Student: The target is an FMN-binding domain-containing protein from a Bdellovibrionales bacterium.

Target sequence: MRQMKVALITLMFCLCIENSSAVEFEKMGQAIAKTLGTTKAFKGTVEVQGEAATVYYSKDGSGQPKKIAIVQKGIYEPNCSHTWVVGLDAKSVKVEGIRVVEMSCPHAFPTKKSSFLSQYVGRGPASVKKLSGEVHTVAKATGSSELTTTAVTKAILAAKQFAKGF

Starting binder: QEEEIIRLEMLRPLIEELEKLRNRVGNEEEVRITDNGIKSRSKNTAEREAYVREIRRLERRIRRLL

Co-folded model of the target and the binder:
Amino acid sequence: MRQMKVALITLMFCLCIENSSAVEFEKMGQAIAKTLGTTKAFKGTVEVQGEAATVYYSKDGSGQPKKIAIVQKGIYEPNCSHTWVVGLDAKSVKVEGIRVVEMSCPHAFPTKKSSFLSQYVGRGPASVKKLSGEVHTVAKATGSSELTTTAVTKAILAAKQFAKGF
Amino acid sequence: QEEEIIRLEMLRPLIEELEKLRNRVGNEEEVRITDNGIKSRSKNTAEREAYVREIRRLERRIRRLL
Repeated sequence: MRQMKVALITLMFCLCIENSSAVEFEKMGQAIAKTLGTTKAFKGTVEVQGEAATVYYSKDGSGQPKKIAIVQKGIYEPNCSHTWVVGLDAKSVKVEGIRVVEMSCPHAFPTKKSSFLSQYVGRGPASVKKLSGEVHTVAKATGSSELTTTAVTKAILAAKQFAKGF
Repeated sequence: QEEEIIRLEMLRPLIEELEKLRNRVGNEEEVRITDNGIKSRSKNTAEREAYVREIRRLERRIRRLL
């Protein structure tokens, strides 16, 4: 009877421990605010390939969009979650930087290095079809590298669609 | 015939601008970004009214060209 009670308590702790936790590298709001250069911003929605995408943006002194921040999420099956904030210049629709908010698998952590993420800087709509062939993946993190390319591609397309409204 | 072509070329940019302004009125939200989230702010009534005035101005110009 004492061994059964210990086993039940151990099983309850194992069930709680099985709850996957992402490592948060930056608060979501901080990542967006730093990308936009302001906490006073605007939110819009665009449709890209039948999916809604939320666009956060700042405005210049004339009321035109200045910077864009797009949140992207990806899962490398079954449980390697990722959250990125992709920053773009609103006029050129070019990537200015990528902030990694969270990842749930340590094997993905090398893909937050600037040596990898800098490969997306300056990419825009003309680069979308070439990205997968031009981005060097991170060794032992090919899946997360490819998810990053997918996330950046979706962000560029959303920013392009957003810019049509201005 | 040349007059119709000129009229249509004048109409195109007005209709495009009208579509953009209507989309902004319906889709834009002012927000405050906090560390953990996004708070909606009160709608900017003066900015919204400016969009509505410009929409009405464009609608009048388009009607005159039809």

All structures and binding outcomes here are computed predictions, not measurements. What does K20N/V31F do to the binder?

Tutor: Predicted binding is weaker, so the starting design remains the incumbent, our best so far. Binder K20 lies against target G165 and F166, while V31 pairs backbones with target A41 and touches F42 and K43. Phenylalanine may crowd that strand, but the mutant has no reliable pose, and either mutation could be responsible.

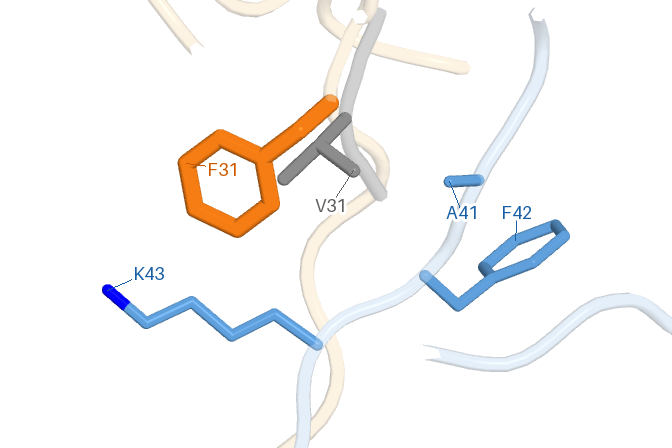
Binder V31F near target A41, F42 and K43, with the old side chain gray, the new orange and target residues blue. Dashes in these pictures mark polar contacts in a single prediction; the text goes by what most predictions agree on, which may be fewer bonds.

Student: What about I33V/T34S?

Tutor: It ranks higher and becomes the incumbent. The smaller valine loses target A41 but keeps G29, I32, A33 and a backbone hydrogen bond to T39. Binder S34 gains a backbone bond to target Q30, which threonine only grazed, while binder D35 loses its bond to target G29. Smaller side chains may let this loop settle differently.

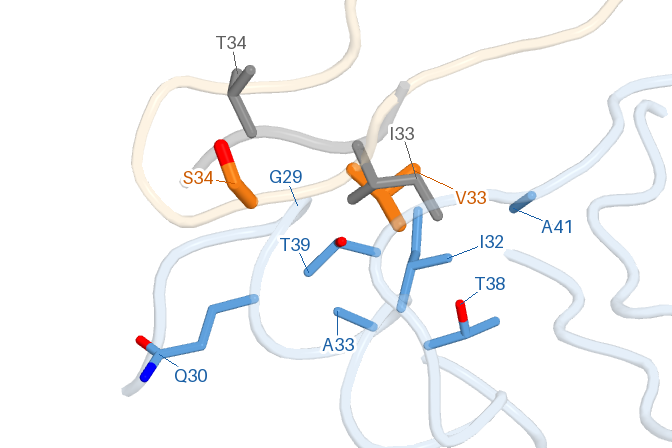
Binder I33V/T34S near target G29, Q30, I32, A33 and T39.

Student: And E17R/N27A?

Tutor: Computed binding goes down sharply, leaving no dependable pose. Binder E17 has no lasting target contact, whereas N27 touches target G44 and hydrogen-bonds to the backbone of T45. Alanine's side chain cannot make that bond, though the charge reversal could also matter.

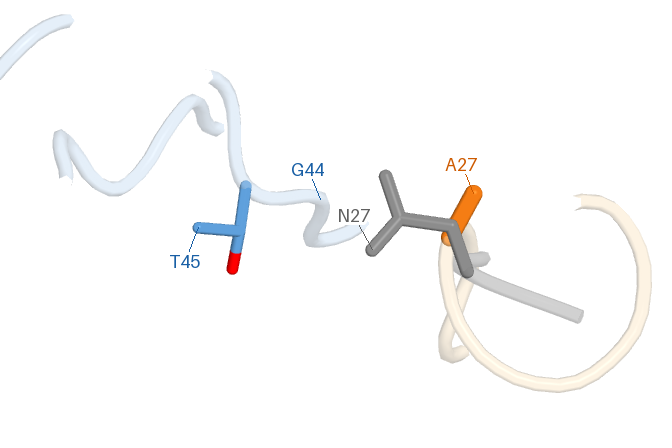
Binder N27A beside target G44 and T45.

Student: How does K20Y/S34Q fare?

Tutor: It ranks far lower. In the incumbent, K20 touches target G165 and S34 bonds to target Q30. Both replacements are bulkier and may fit poorly, but the complex is too uncertain to tell.

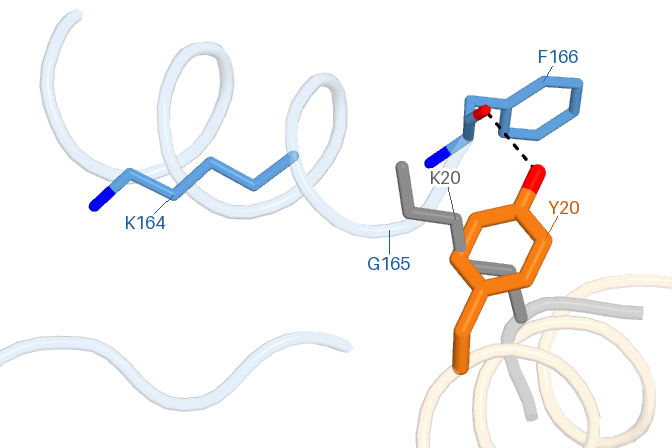
Binder K20Y near target K164, G165 and F166.

Student: What happens with I6E/N23I/G26K?

Tutor: Predicted binding is much stronger, and all three carry forward. Where binder N23 made no stable contact, isoleucine rests against F162, K164 and G165 on a target helix, plausibly burying nonpolar surface. Binder K26 adds a backbone bond to target T45 that glycine lacked, and binder N27 now reaches target Y57 and F162. Position 6 stays off the interface. No mutation can take sole credit.

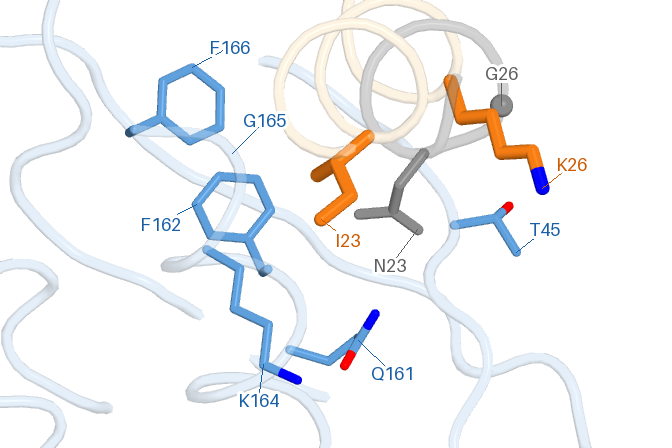
Binder N23I/G26K near target T45, F162, K164 and G165, with the old binder overlaid on the new pose.

Student: And M10R/N27A?

Tutor: Computed binding goes up, giving a new incumbent. Binder A27 gives up asparagine's bond to target T45, but keeps its own backbone bond to target Y57 and now nestles against that residue. Position 10 has no persistent contact before or after. The earlier drop with N27A may therefore reflect E17R, or the absence of binder K26's bond to target T45.

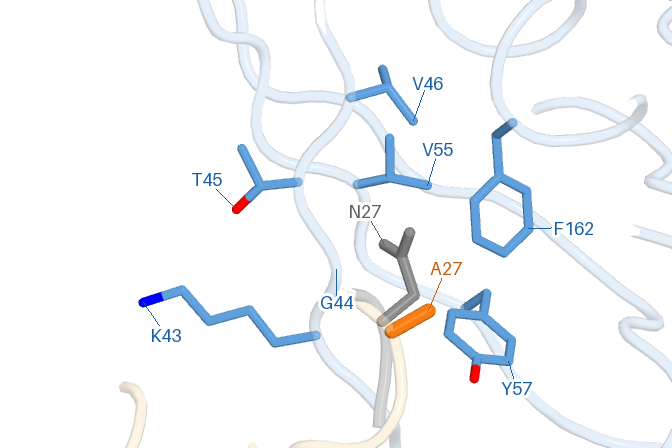
Binder N27A near target G44, T45, Y57 and F162.

Student: What does I23S/V33Q/D35W do?

Tutor: It is predicted to destabilize the complex greatly, and no clear pose emerges. Binder I23 and V33 each cover part of a target helix, so polar replacements probably sacrifice hydrophobic packing. Tryptophan also adds bulk where binder D35 meets target K27.

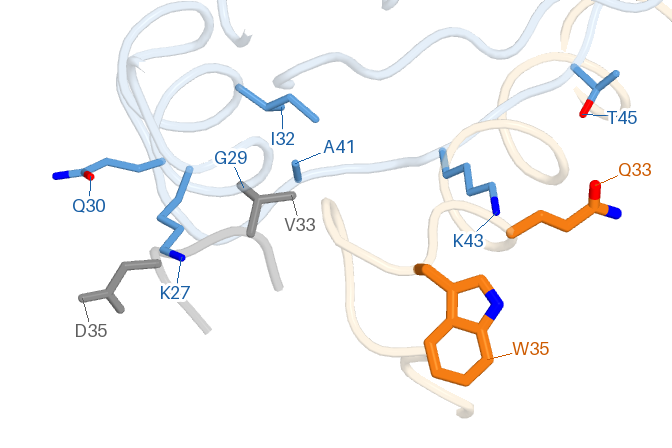
Binder V33Q/D35W near target K27, G29 and I32, with the variant overlaid on the earlier pose.

Student: How about R24E/E28D?

Tutor: Predicted affinity is far lower, with the binder's placement unresolved. Binder R24 hydrogen-bonds to the backbone of target G165 and leans on F166; glutamate cannot donate such a bond. Aspartate may also be too short for binder E28's salt bridge to target K59.

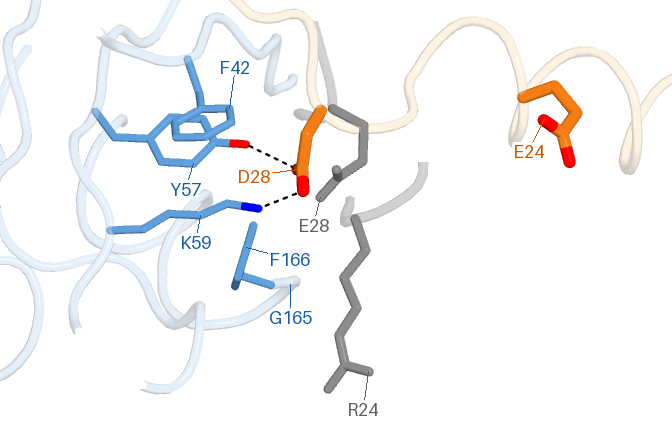
Binder R24E/E28D near target K59, G165 and F166.

Student: And E19D/R32K/I38L?

Tutor: This design ranks far lower, conservative as it looks. Binder R32 hydrogen-bonds to target T39, which lysine only brushes, and binder S34 loses its bond to target Q30. Those losses may explain the drop, since L38 still touches target I32 and Y56, and position 19 remains without firm contact.

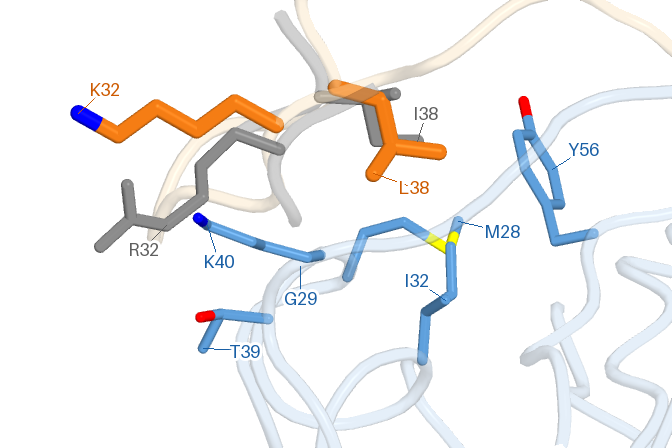
Binder R32K/I38L near target I32, T39, K40 and Y56.

Student: What comes of K26T/E29K/V31M?

Tutor: Computed binding falls steeply. These binder positions normally pair backbones with target T45, K43 and A41, respectively. The new lysine might repel target K43, or methionine might crowd the strand, but there is no trustworthy pose to check.

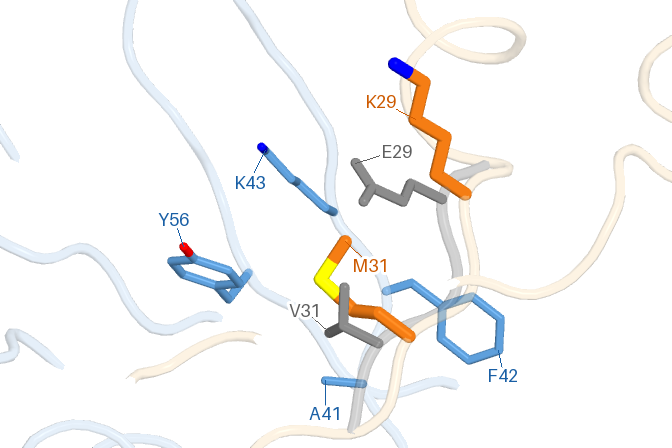
Binder E29K/V31M near target A41, F42, K43 and Y56.

Student: And A27S/R32L/V33L?

Tutor: Predicted binding is much weaker, again without a reliable pose. Serine adds polarity beside target Y57, binder L32 cannot make arginine's side-chain bond to target T39, and binder L33 may fit target I32 and A33 less well than the beta-branched valine or isoleucine.

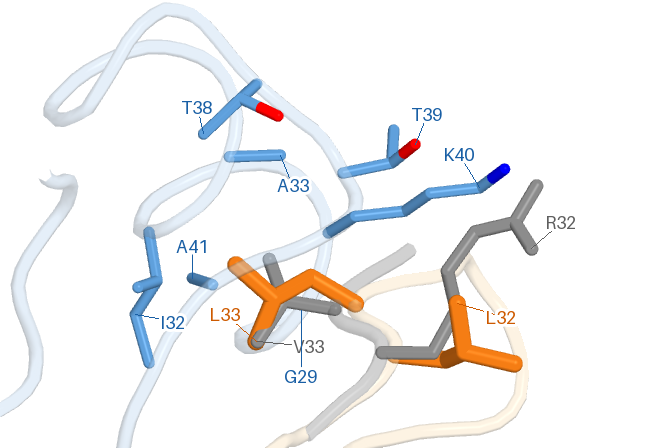
Binder R32L/V33L near target I32, A33, T39 and K40.

Student: What about I15L/E28S?

Tutor: Predicted affinity is about the same, and the incumbent stays. Binder position 15 remains off the interface. S28 loses the salt bridge to target K59 and only skims target K43, suggesting that the bridge is dispensable.

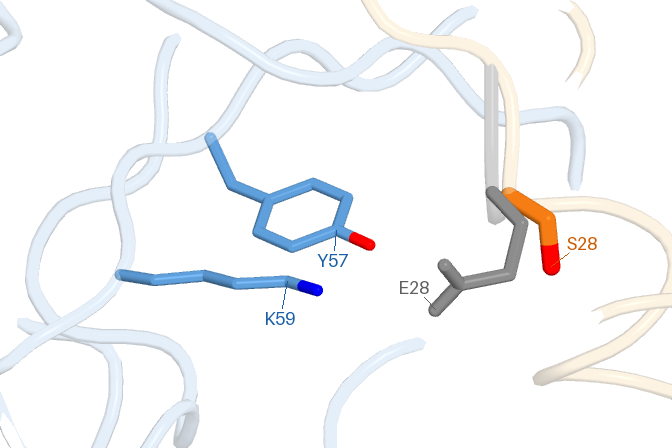
Binder E28S beside target Y57 and K59.

Student: And E28S/R32E?

Tutor: It ranks about level, so neither mutation is kept. Binder position 28 loses its bridge and position 32 its bond to target T39, but binder E47 now pairs with target K59, perhaps compensating. Losing arginine's bond is thus unlikely to explain the earlier drops by itself.

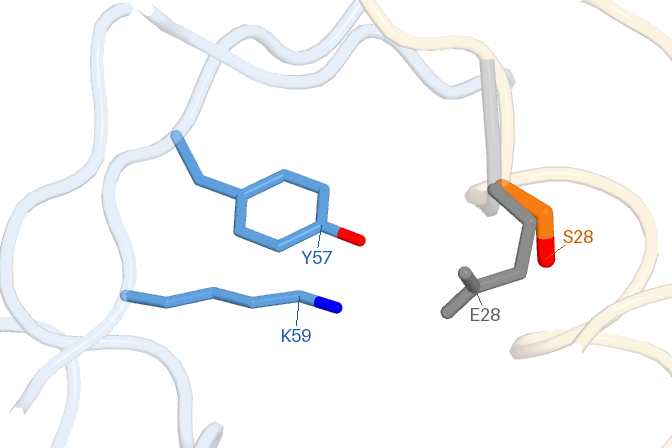
Binder E28S with target Y57 and K59.

Student: How does A27G/E30R do?

Tutor: Predicted affinity is much lower. Glycine loses alanine's contacts with target Y57, and binder K26 loses its bond to target T45. Binder R30 touches target F42 as glutamate did, so a loosened loop seems the likelier cause.

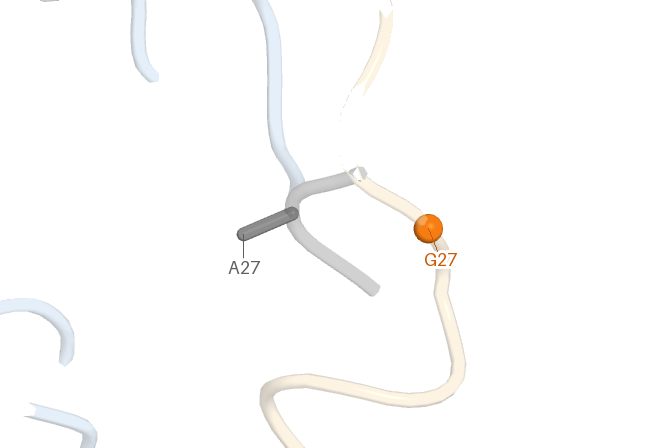
Binder A27G, with the old binder overlaid on the new pose.

Student: And A27G/S34N?

Tutor: Computed binding again goes far down. The same contacts with target Y57 and T45 vanish, while binder N34 keeps the backbone bond to target Q30. The repetition implicates glycine's flexibility and missing methyl group, though neither design isolates it.

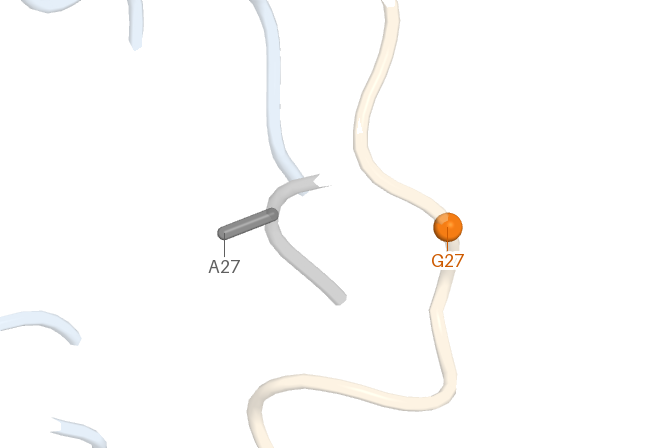
Binder A27G, with the old binder superimposed on the new pose.

Student: What does E19N/R24A give?

Tutor: It is predicted to destabilize the complex severely, leaving the pose uncertain. Binder E19 has no regular target partner, but alanine removes the side chain that reaches target G165 and F166. Both designs replacing binder R24 fare badly, suggesting that it matters.

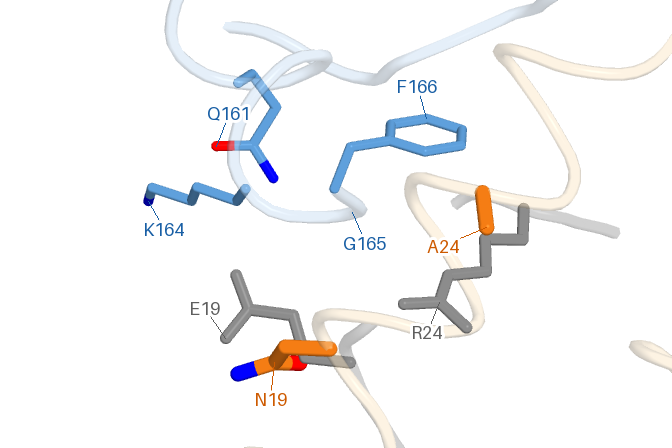
Binder E19N/R24A near target Q161, G165 and F166, with the variant overlaid on the earlier pose.

Student: And K26S/V31Y/R32Q?

Tutor: It ranks far lower. Binder S26 still bonds to target T45, though no longer backbone to backbone. Y31 keeps its pairing with target A41 and gains a hydrogen bond to K43, but loses valine's packing on A41 and F42. Binder Q32 scarcely reaches target T39, and the bridge to target K59 disappears. New hydrogen bonds apparently cannot make up for a poorer fit.

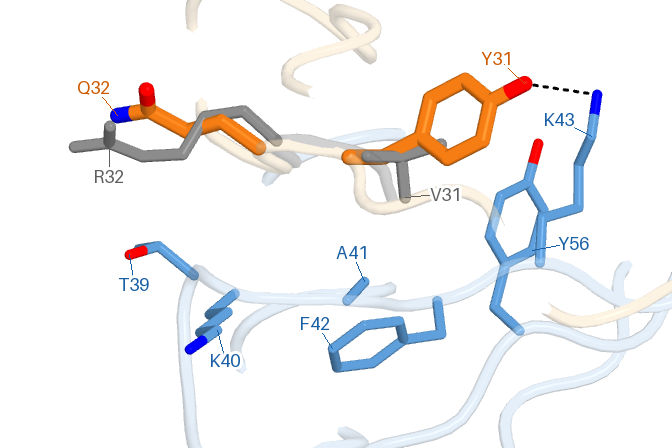
Binder V31Y/R32Q near target T39, A41, F42 and K43.

Student: Which design is best overall?

Tutor: The one carrying I6E/M10R/N23I/G26K/N27A/I33V/T34S. Its interface is confidently modelled, and its predicted binding is far stronger than the starting design's.

Its sequence: QEEEIERLERLRPLIEELEKLRIRVKAEEEVRVSDNGIKSRSKNTAEREAYVREIRRLERRIRRLL

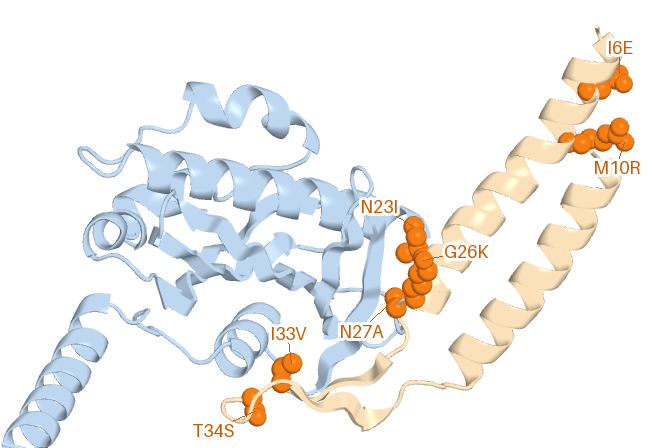
The final complex, with the target pale blue, the binder pale orange and side chains that differ from the start as orange spheres.

Student: What does this target want from a binder?

Tutor: The predictions favor backbone pairing along the target's strand and nearby residues: binder positions 26, 29, 31, 33 and 34 bond to target T45, K43, A41, T39 and Q30, respectively. Compact side chains suit this stretch, with valines at binder 31 and 33, serine at 34 and alanine at 27 against target Y57. Nonpolar binder I38 covers target I32 and Y56. Around target F162 to F166, the favored binder has hydrophobic isoleucine at 23 and a long hydrogen-bond donor, arginine, at 24. Its salt bridge from E28 appears optional.

The predictions disfavor designs with glycine at binder 27, larger residues at 31, polar residues at 23 or 33, or a replaced R24. Because the mutations come in groups, each of these preferences remains an inference.